The target is a bacterial CENP-V/GFA domain-containing protein.

Target sequence: MNHAYTGGCACGTIRFEVTGGPIVMNDCQCRDCQRRSGTGHGSYLTFPSRAAVRLTGEARQWEVTGDGGTVKRHAFCPVCGSPVYLTFPAMPQLFIVHAASLDDPSRYKPQFVTYLASGHAWDPVDPALQTFEKMPPPAASSG

Starting minibinder sequence: GSEGDSEEEREKRRLIIDIAEQLAEEIAKQSGNPEKEEELRRMVKDYIKKYKDSTDALLPLLLYLMNL

In silico complex, binder last:
């Protein structure tokens, strides 16, 4: 039985409830994710339907544009500072939560680790996970 | 088709493909570099054509686009 994914910030000002499951769960070791999470990686569940999200409380948001042009809008609690979720202006149906914001973090089971090249020895990676040195390379026709 | 392929799994793959195509198009429109725009659209189209029946292969493409 698949029940909703619930969570929020540390102080309870921001809460979310997402019905349905995520399409992907991944860690990222890039420097931005390290800084935003406060450890050696960020951990994310990507949900494909904003319509399935119930969100309460007023997050503060800031935008970052990647080198390839993708804009991410990060949401954090203005009271306690917790990073909670992020969205993509170009694809507003996506809703991405930080795994640490889940009420039950044991439901987070990462499938991939990205930006392994930026990782640190003090934050080891499970060797059974599929990893990418940077972004996952697409399987180009010329390989 | 693949053995054990449910309607739910096919719907998930269609959703992933739709999201990836829309992300690629939005990134391409905002790029301002026509050669990179064409390269991105072609890469995404070719990747999807090759891997459309594999959820495990489609998810890395989605992650790539989300993080460009």
């Amino acid at each position: 039985m698949n029940h909703a994914y619930t969570g929020g910030c540390a102080c309870g000002t921001i809460r979310f409830e997402v019905t349905g499951g995520p399409i992907v769960m991944n860690d990222c070791q890039c420097r931005d994710c390290q800084r935003r999470s406060g450890t050696g990686h960020g951990s994310y569940l990507t949900f494909p339907s904003r319509a399935a999200v119930r969100l309460t409380g007023e997050a503060r948001q800031w935008e970052v544009t990647g080198d390839g042009g993708t804009v991410k809008r990060h949401a954090f609690c203005p009271v306690c500072g917790s990073p909670v979720y992020l969205t993509f202006p170009a694809m507003p149906q996506l809703f991405i939560v930080h795994a640490a914001s889940l009420d039950d973090p044991s439901r987070y089971k990462p499938q991939f680790v990205t930006y392994l090249a930026s990782g640190h020895a003090w934050d080891p990676v499970d060797p059974a996970l599929q990893t990418f040195e940077k972004m996952p390379p697409p399987a180009a026709s010329s390989g | 088709g693949s053995e054990g392929d449910s309607e739910e799994e096919r719907e998930k793959r269609r959703l992933i493909i739709d999201i990836a195509e829309q992300l690629a198009e939005e990134i391409a429109k905002q790029s301002g570099n026509p050669e990179k725009e064409e390269e991105l659209r072609r890469m995404v189209k070719d990747y999807i054509k090759k891997y459309k029946d594999s959820t495990d292969a489609l998810l890395p493409l989605l992650l790539y686009l989300m993080n460009l």

All structures and outcomes here come from a structural model, so they are plausible predictions that no measurement has verified.

The first mutant, Glu26Lys + Tyr47Arg + Tyr64Asn, leaves predicted affinity about the same. Binder Lys26 adds a hydrogen bond to the backbone of target Ala90, and binder Asn64 trades contact with target Met135 for a backbone hydrogen bond at Pro136. Meanwhile binder Arg47 only grazes target Pro138 and Ala139, where the tyrosine packed. Polar gains may offset lost packing. The starting design remains the incumbent.

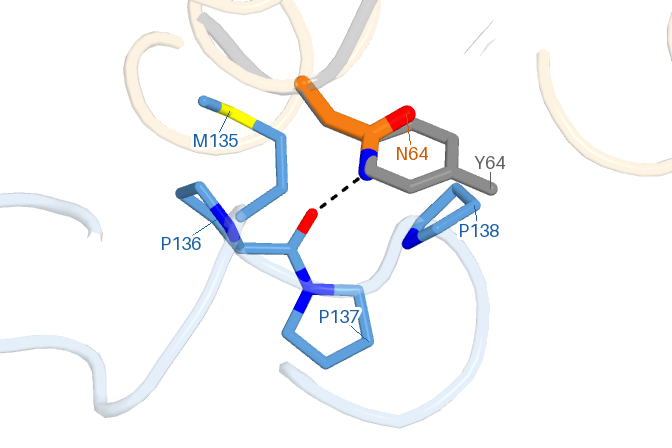
Tyr64Asn beside target Met135 through Pro138, with the old side chain gray, the new one orange and target residues blue. In every panel, a dashed line is a polar contact in that particular model; only those that persist from model to model count as bonds in the text.

With Lys12Tyr + Tyr64Ile, predicted affinity again holds steady. Binder Tyr12 keeps the lysine's contact with target Ile23 and adds a hydrogen bond to its backbone. Binder Ile64 stays on target Met135 but touches Pro136 instead of Pro138, apparently a comparable nonpolar surface. Neither substitution is kept.

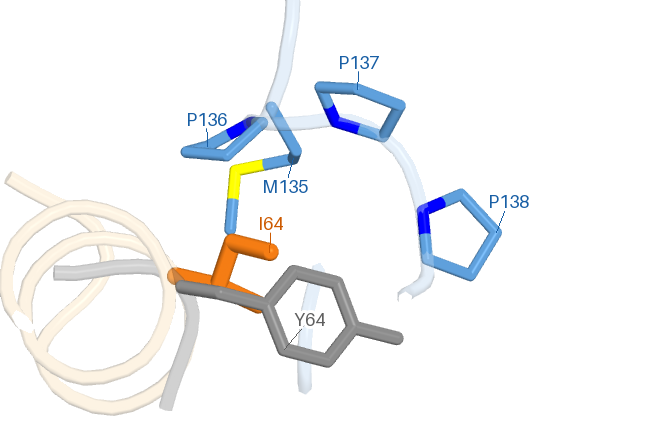
Tyr64Ile with target Met135, Pro136, Pro137 and Pro138.

Met43Val + Leu62Phe + Tyr64Ile decreases predicted affinity sharply and is dropped. The original binder residues lie against target Pro138, Ile23 and Met135, but the model cannot place this mutant reliably, so there are no new contacts to interpret. Tyr64Ile was tolerated in the previous mutant, which casts suspicion on the other two substitutions or on the combination.

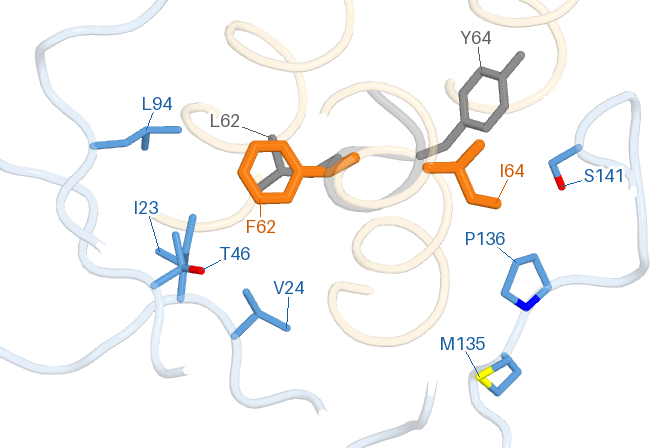
Tyr64Ile and Leu62Phe with target Ile23, Val24, Thr46, Leu94, Met135 and Pro136.

For Ile19Ser + Leu59Trp, the decrease in predicted affinity is large. Binder Ile19 rests on target Met91 and Leu94, a greasy patch that the small, polar serine hardly reaches. Binder Trp59 meets the same target Val24 and Phe112 as the leucine, while neighboring Pro60 loses target Phe112 and Phe132. Either the uncovered patch or crowding by the indole could be responsible. The incumbent stands.

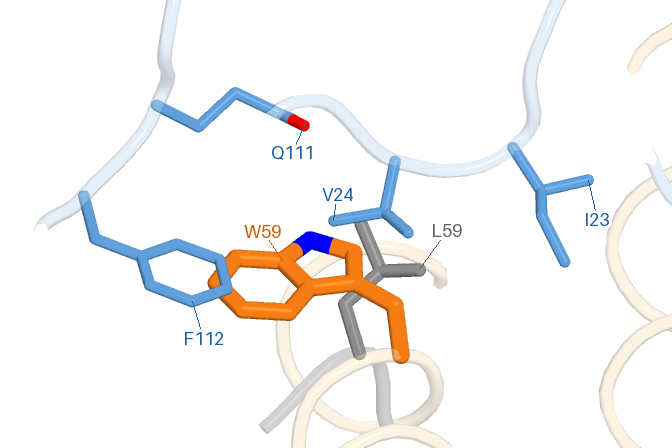
Leu59Trp with target Ile23, Val24, Gln111 and Phe112.

Glu26Trp + Asn67Gln makes no real difference to predicted affinity. Binder Trp26 covers target Gly69 as well as Ala90. The longer binder Gln67 hydrogen-bonds to target Thr114 instead of Lys72 and still touches Met135. Swapping polar partners seems to be an even trade, and the mutant is not adopted.

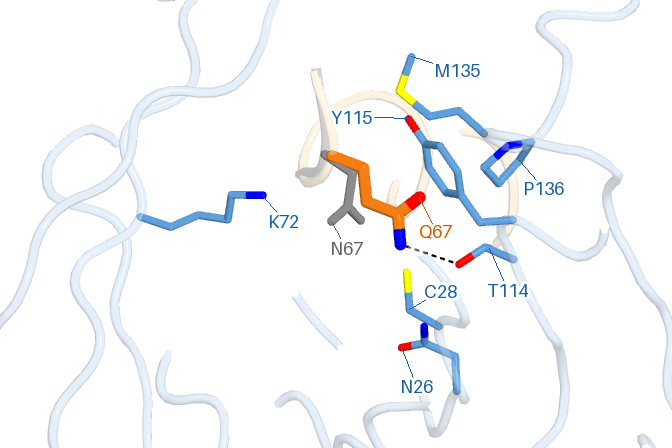
Asn67Gln with target Asn26, Lys72, Thr114 and Met135.

Predicted affinity decreases with Leu59Tyr + Met66Phe. Binder Tyr59 gains hydrogen bonds to target Gln111 and the Ile23 backbone, and binder Phe66 adds target Leu94 to the methionine's Thr46 and Phe88. However, binder Lys12 leaves target Ile23, and binder Pro60 again leaves target Phe112. Rigid rings may displace their neighbors here, though either substitution could be at fault. Both are discarded.

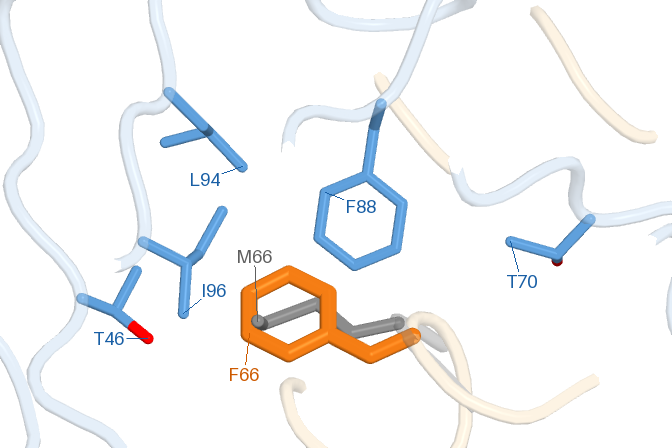
Met66Phe with target Thr46, Thr70, Phe88, Leu94 and Ile96.

Gln22Thr + Pro60Leu increases predicted affinity and becomes the incumbent. Binder Thr22 touches target Met91, as the glutamine did. Binder Leu60 retains target Phe112 and Phe132 and extends to Pro136, while binder Asp56 now meets target Phe112. Leucine plausibly fills this aromatic patch better and suits a helix more than proline does, but the substitutions are not tested separately.

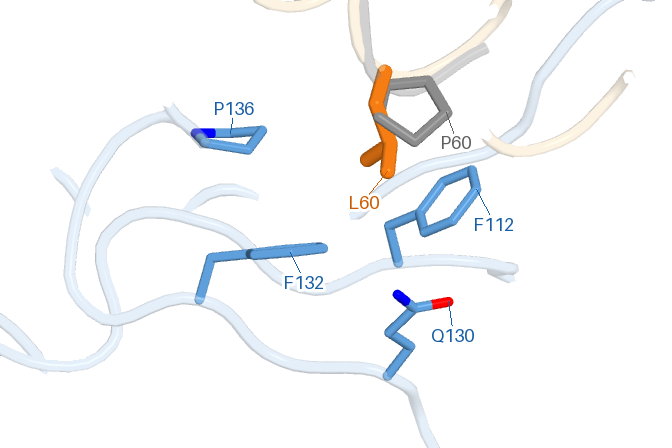
Pro60Leu with target Phe112, Gln130, Phe132 and Pro136.

Predicted affinity hardly moves with Gln30Met + Met43Glu. Binder residue 30 only skims target Gly69 as either amino acid, and binder Glu43 lies on target Pro138 just as the methionine did. Tolerance of a charge suggests that position 43 sits at the exposed rim of the interface. The incumbent is unchanged.

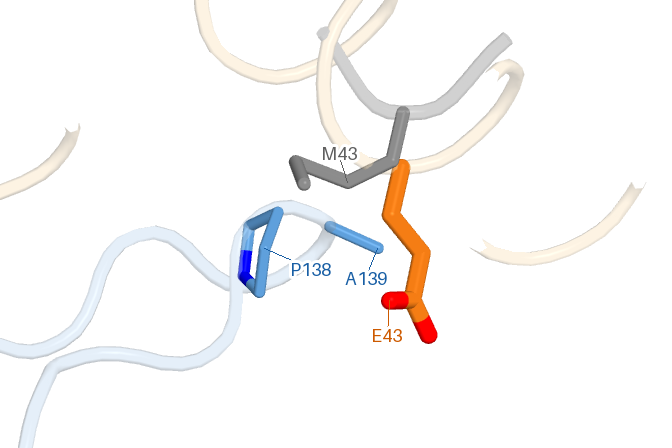
Met43Glu with target Pro138 and Ala139.

Leu23Ile + Leu63Tyr brings a steep decrease in predicted affinity. Binder Ile23 settles on target Met91, which the leucine only brushed. Binder Tyr63 keeps target Asn26 but gives up Val24 and Phe112 for Thr114 and Met135, and binder Asp56 and Leu59 also lose target Phe112. The ring may be too large for the leucine's site, although Leu23Ile cannot be cleared. Neither is retained.

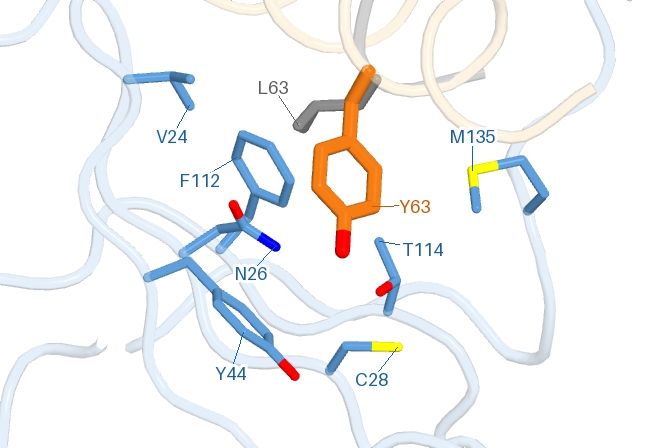
Leu63Tyr with target Val24, Asn26, Phe112, Thr114 and Met135.

Under Gln30Tyr + Leu65Asn, predicted affinity decreases, so the incumbent stays. Binder Tyr30 finds no lasting partner, whereas the glutamine grazed target Gly69, Val71 and Ala90. Binder Asn65 preserves the backbone hydrogen bond to target Thr70. These contacts do little to explain the loss; asparagine, a poor helix former, might weaken the binder's third helix.

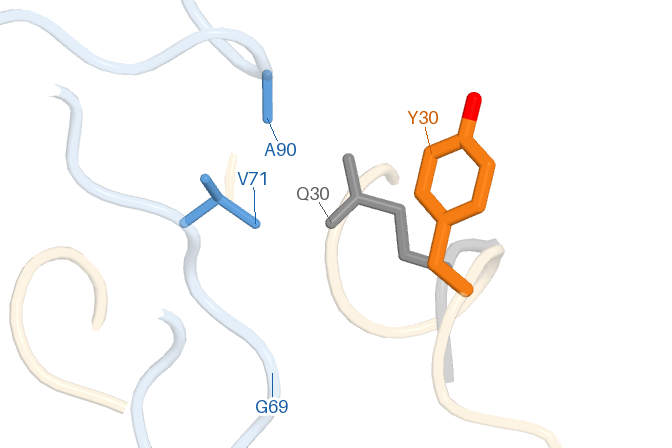
Gln30Tyr with target Gly69, Val71 and Ala90.

Met43Gln + Tyr64Trp yields much the same predicted affinity as the incumbent. Binder Gln43 lets go of target Pro138, and binder Trp64 covers the same target Met135 and Pro138 as the tyrosine. The larger ring finds no additional partner, and the mutant is set aside.

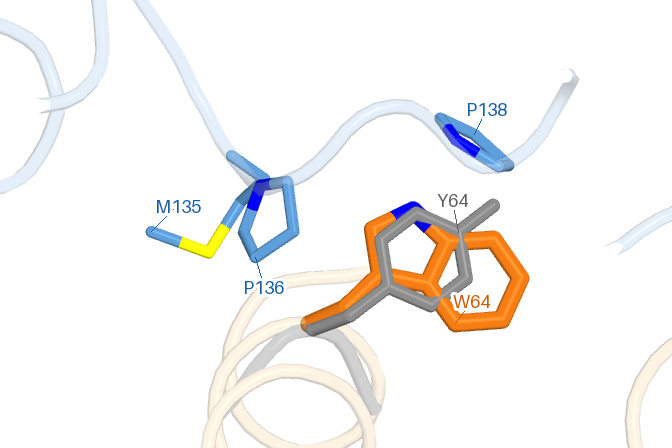
Tyr64Trp with target Met135, Pro136 and Pro138.

Predicted affinity increases with Leu23Phe + Leu63Val + Leu68Met, and all three pass into a new incumbent. Where the leucine made only glancing contact, binder Phe23 nestles among target Thr70, Phe88, Ala90, Met91 and Leu94, a mostly hydrophobic site well suited to a phenyl ring. Binder Val63 keeps target Val24, Asn26 and Phe112. Binder Met68 extends the terminal backbone pairing from target Thr70 to Gly68 and Gly69. Binder Asp56 and Leu59 lose target Phe112, a cost that the gains apparently outweigh.

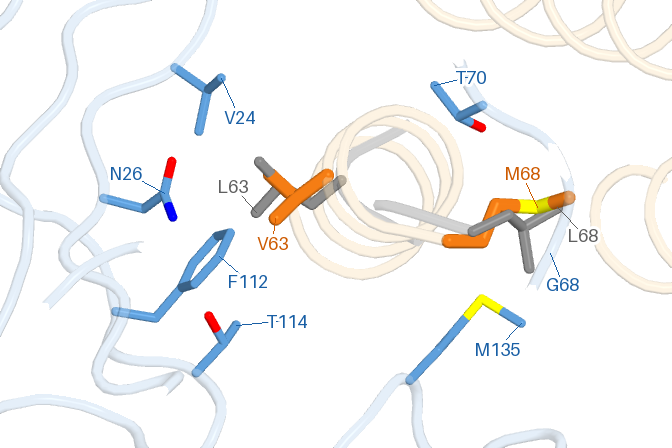
Leu68Met and Leu63Val with target Val24, Asn26, Gly68, Thr70 and Phe112.

Met43Glu + Val63Leu + Met68Leu has no clear effect on predicted affinity and is not kept. Binder Glu43 slips off target Met135, binder Leu63 trades target Phe112 for Met135, and binder Leu68 pairs its backbone with target Thr70 alone. Two of the preceding substitutions are thus reversed without evident cost. This points to binder Phe23 as the main source of that gain, provided Met43Glu masks nothing.

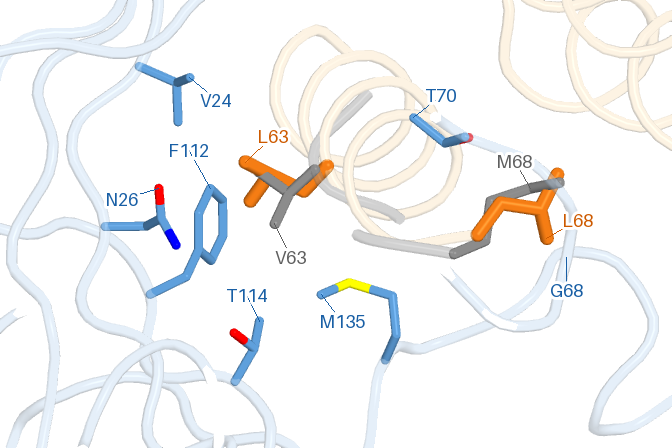
Met68Leu and Val63Leu with target Val24, Asn26, Gly68, Thr70, Phe112 and Met135.

Leu15Phe + Phe23Tyr + Leu60Val decreases predicted affinity. Binder Phe15 spreads from target Pro48 onto Ile23, Gln93 and Leu94, and binder Val60 keeps the leucine's partners. Binder Tyr23 hydrogen-bonds to target Thr70 but loses Phe88 and Leu94, while binder Met68 loses its backbone bond to target Thr70. The hydroxyl may pull the ring away from its hydrophobic site, though the other substitutions could share the blame. The incumbent is retained.

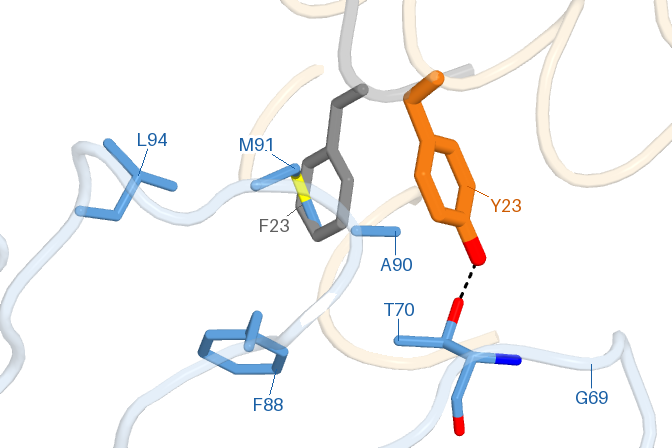
Phe23Tyr with target Gly69, Thr70, Phe88, Ala90, Met91 and Leu94.

With Met43Glu + Leu59Arg + Met66Gln, predicted affinity stays level. Binder Glu43 again leaves target Met135. Binder Arg59 keeps target Val24, adds Gln111 and Phe112, and takes over the hydrogen bond to the Ile23 backbone from binder Lys12. Binder Gln66 stays on target Phe88 and hydrogen-bonds to Thr46, but loses Ile96. Flexible polar chains seem to be accommodated at 59 and 66, without enough benefit to replace the incumbent.

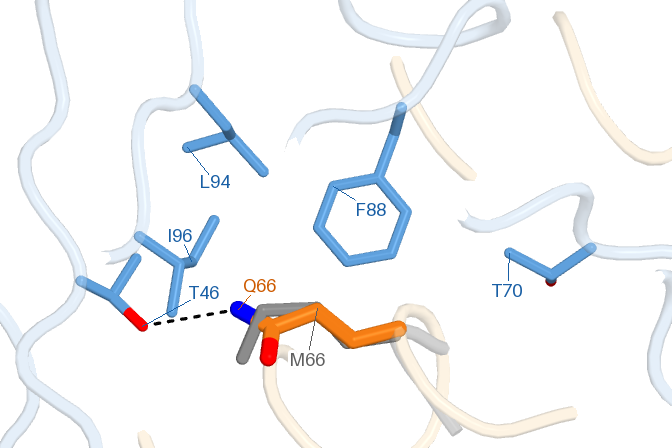
Met66Gln with target Thr46, Thr70, Phe88, Leu94 and Ile96.

Ile16Val + Ile27Thr + Gln30His also leaves predicted affinity essentially unchanged. Binder residue 16 has no persistent target contact in either form, binder Thr27 touches target Gly69 instead of Thr70, and binder His30 gives up target Ala90. These contacts appear to be peripheral, and the substitutions are not carried forward.

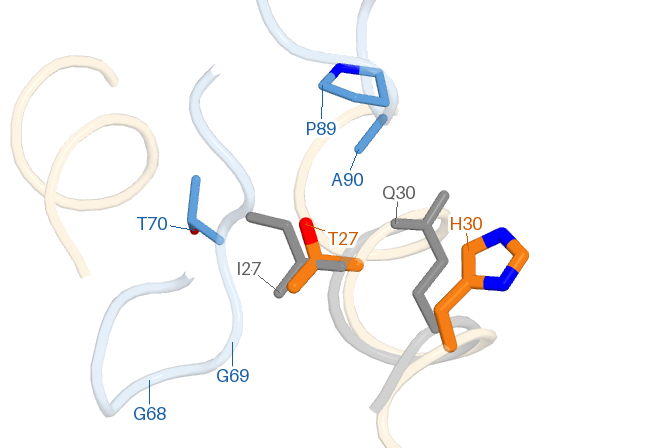
Ile27Thr and Gln30His with target Gly68, Gly69, Thr70, Pro89 and Ala90.

A decrease in predicted affinity follows Leu15Tyr + Leu60Ala + Leu62Phe. Binder Tyr15 adds contact with target Ile23 and a hydrogen bond to the Pro48 backbone. Binder Ala60 no longer reaches target Phe112, and binder Phe62 moves from target Ile23 to Val24, Thr46 and Leu94. Binder Ile19 loses target Leu94, and binder Met66 loses target Ile96. A gap at 60 or crowding by the new rings could account for the result, and the mutant is dropped.

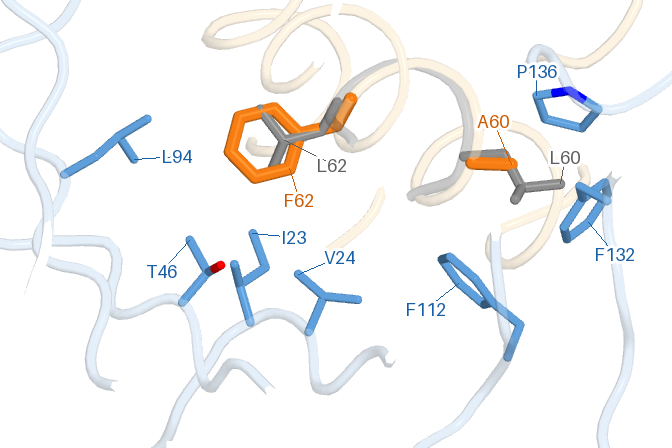
Leu60Ala and Leu62Phe with target Ile23, Val24, Thr46, Leu94, Phe112, Phe132 and Pro136.

The best design is the remaining incumbent, Gln22Thr + Leu23Phe + Pro60Leu + Leu63Val + Leu68Met. Its interface is modelled with confidence, and its predicted affinity is far above that of the start.

Final sequence: GSEGDSEEEREKRRLIIDIAETFAEEIAKQSGNPEKEEELRRMVKDYIKKYKDSTDALLLLLVYLMNM

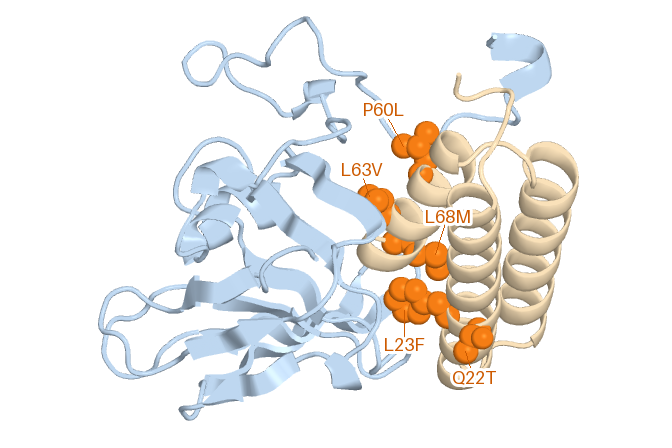
The final complex, with the target pale blue, the binder pale orange and side chains that differ from the start as orange spheres.

For this target, the predictions favor well-fitted hydrophobic side chains on two surfaces. On the first, around target Phe88, Met91 and Leu94, they favor phenylalanine at binder position 23, supported by isoleucine at 19 and a flexible chain such as methionine at 66. On the second, around target Val24, Phe112, Phe132 and Pro136, they favor leucine at binder position 60 and valine or leucine at 63. The binder's C-terminal end anchors through backbone hydrogen bonds to the target's Gly68 to Thr70 stretch, with an amide side chain at binder position 67 reaching a polar partner. Binder positions 26, 43 and 64 accept varied chemistry.

The predictions argue against aromatic rings at binder positions 15, 59, 62, 63 and 66, tyrosine at 23, side chains smaller than the favored ones at 19 and 60, and asparagine at 65. Each of these appears only alongside other substitutions, so the warnings are provisional. New side-chain hydrogen bonds never coincide with an increase in predicted affinity, whereas both increases come with fuller hydrophobic packing.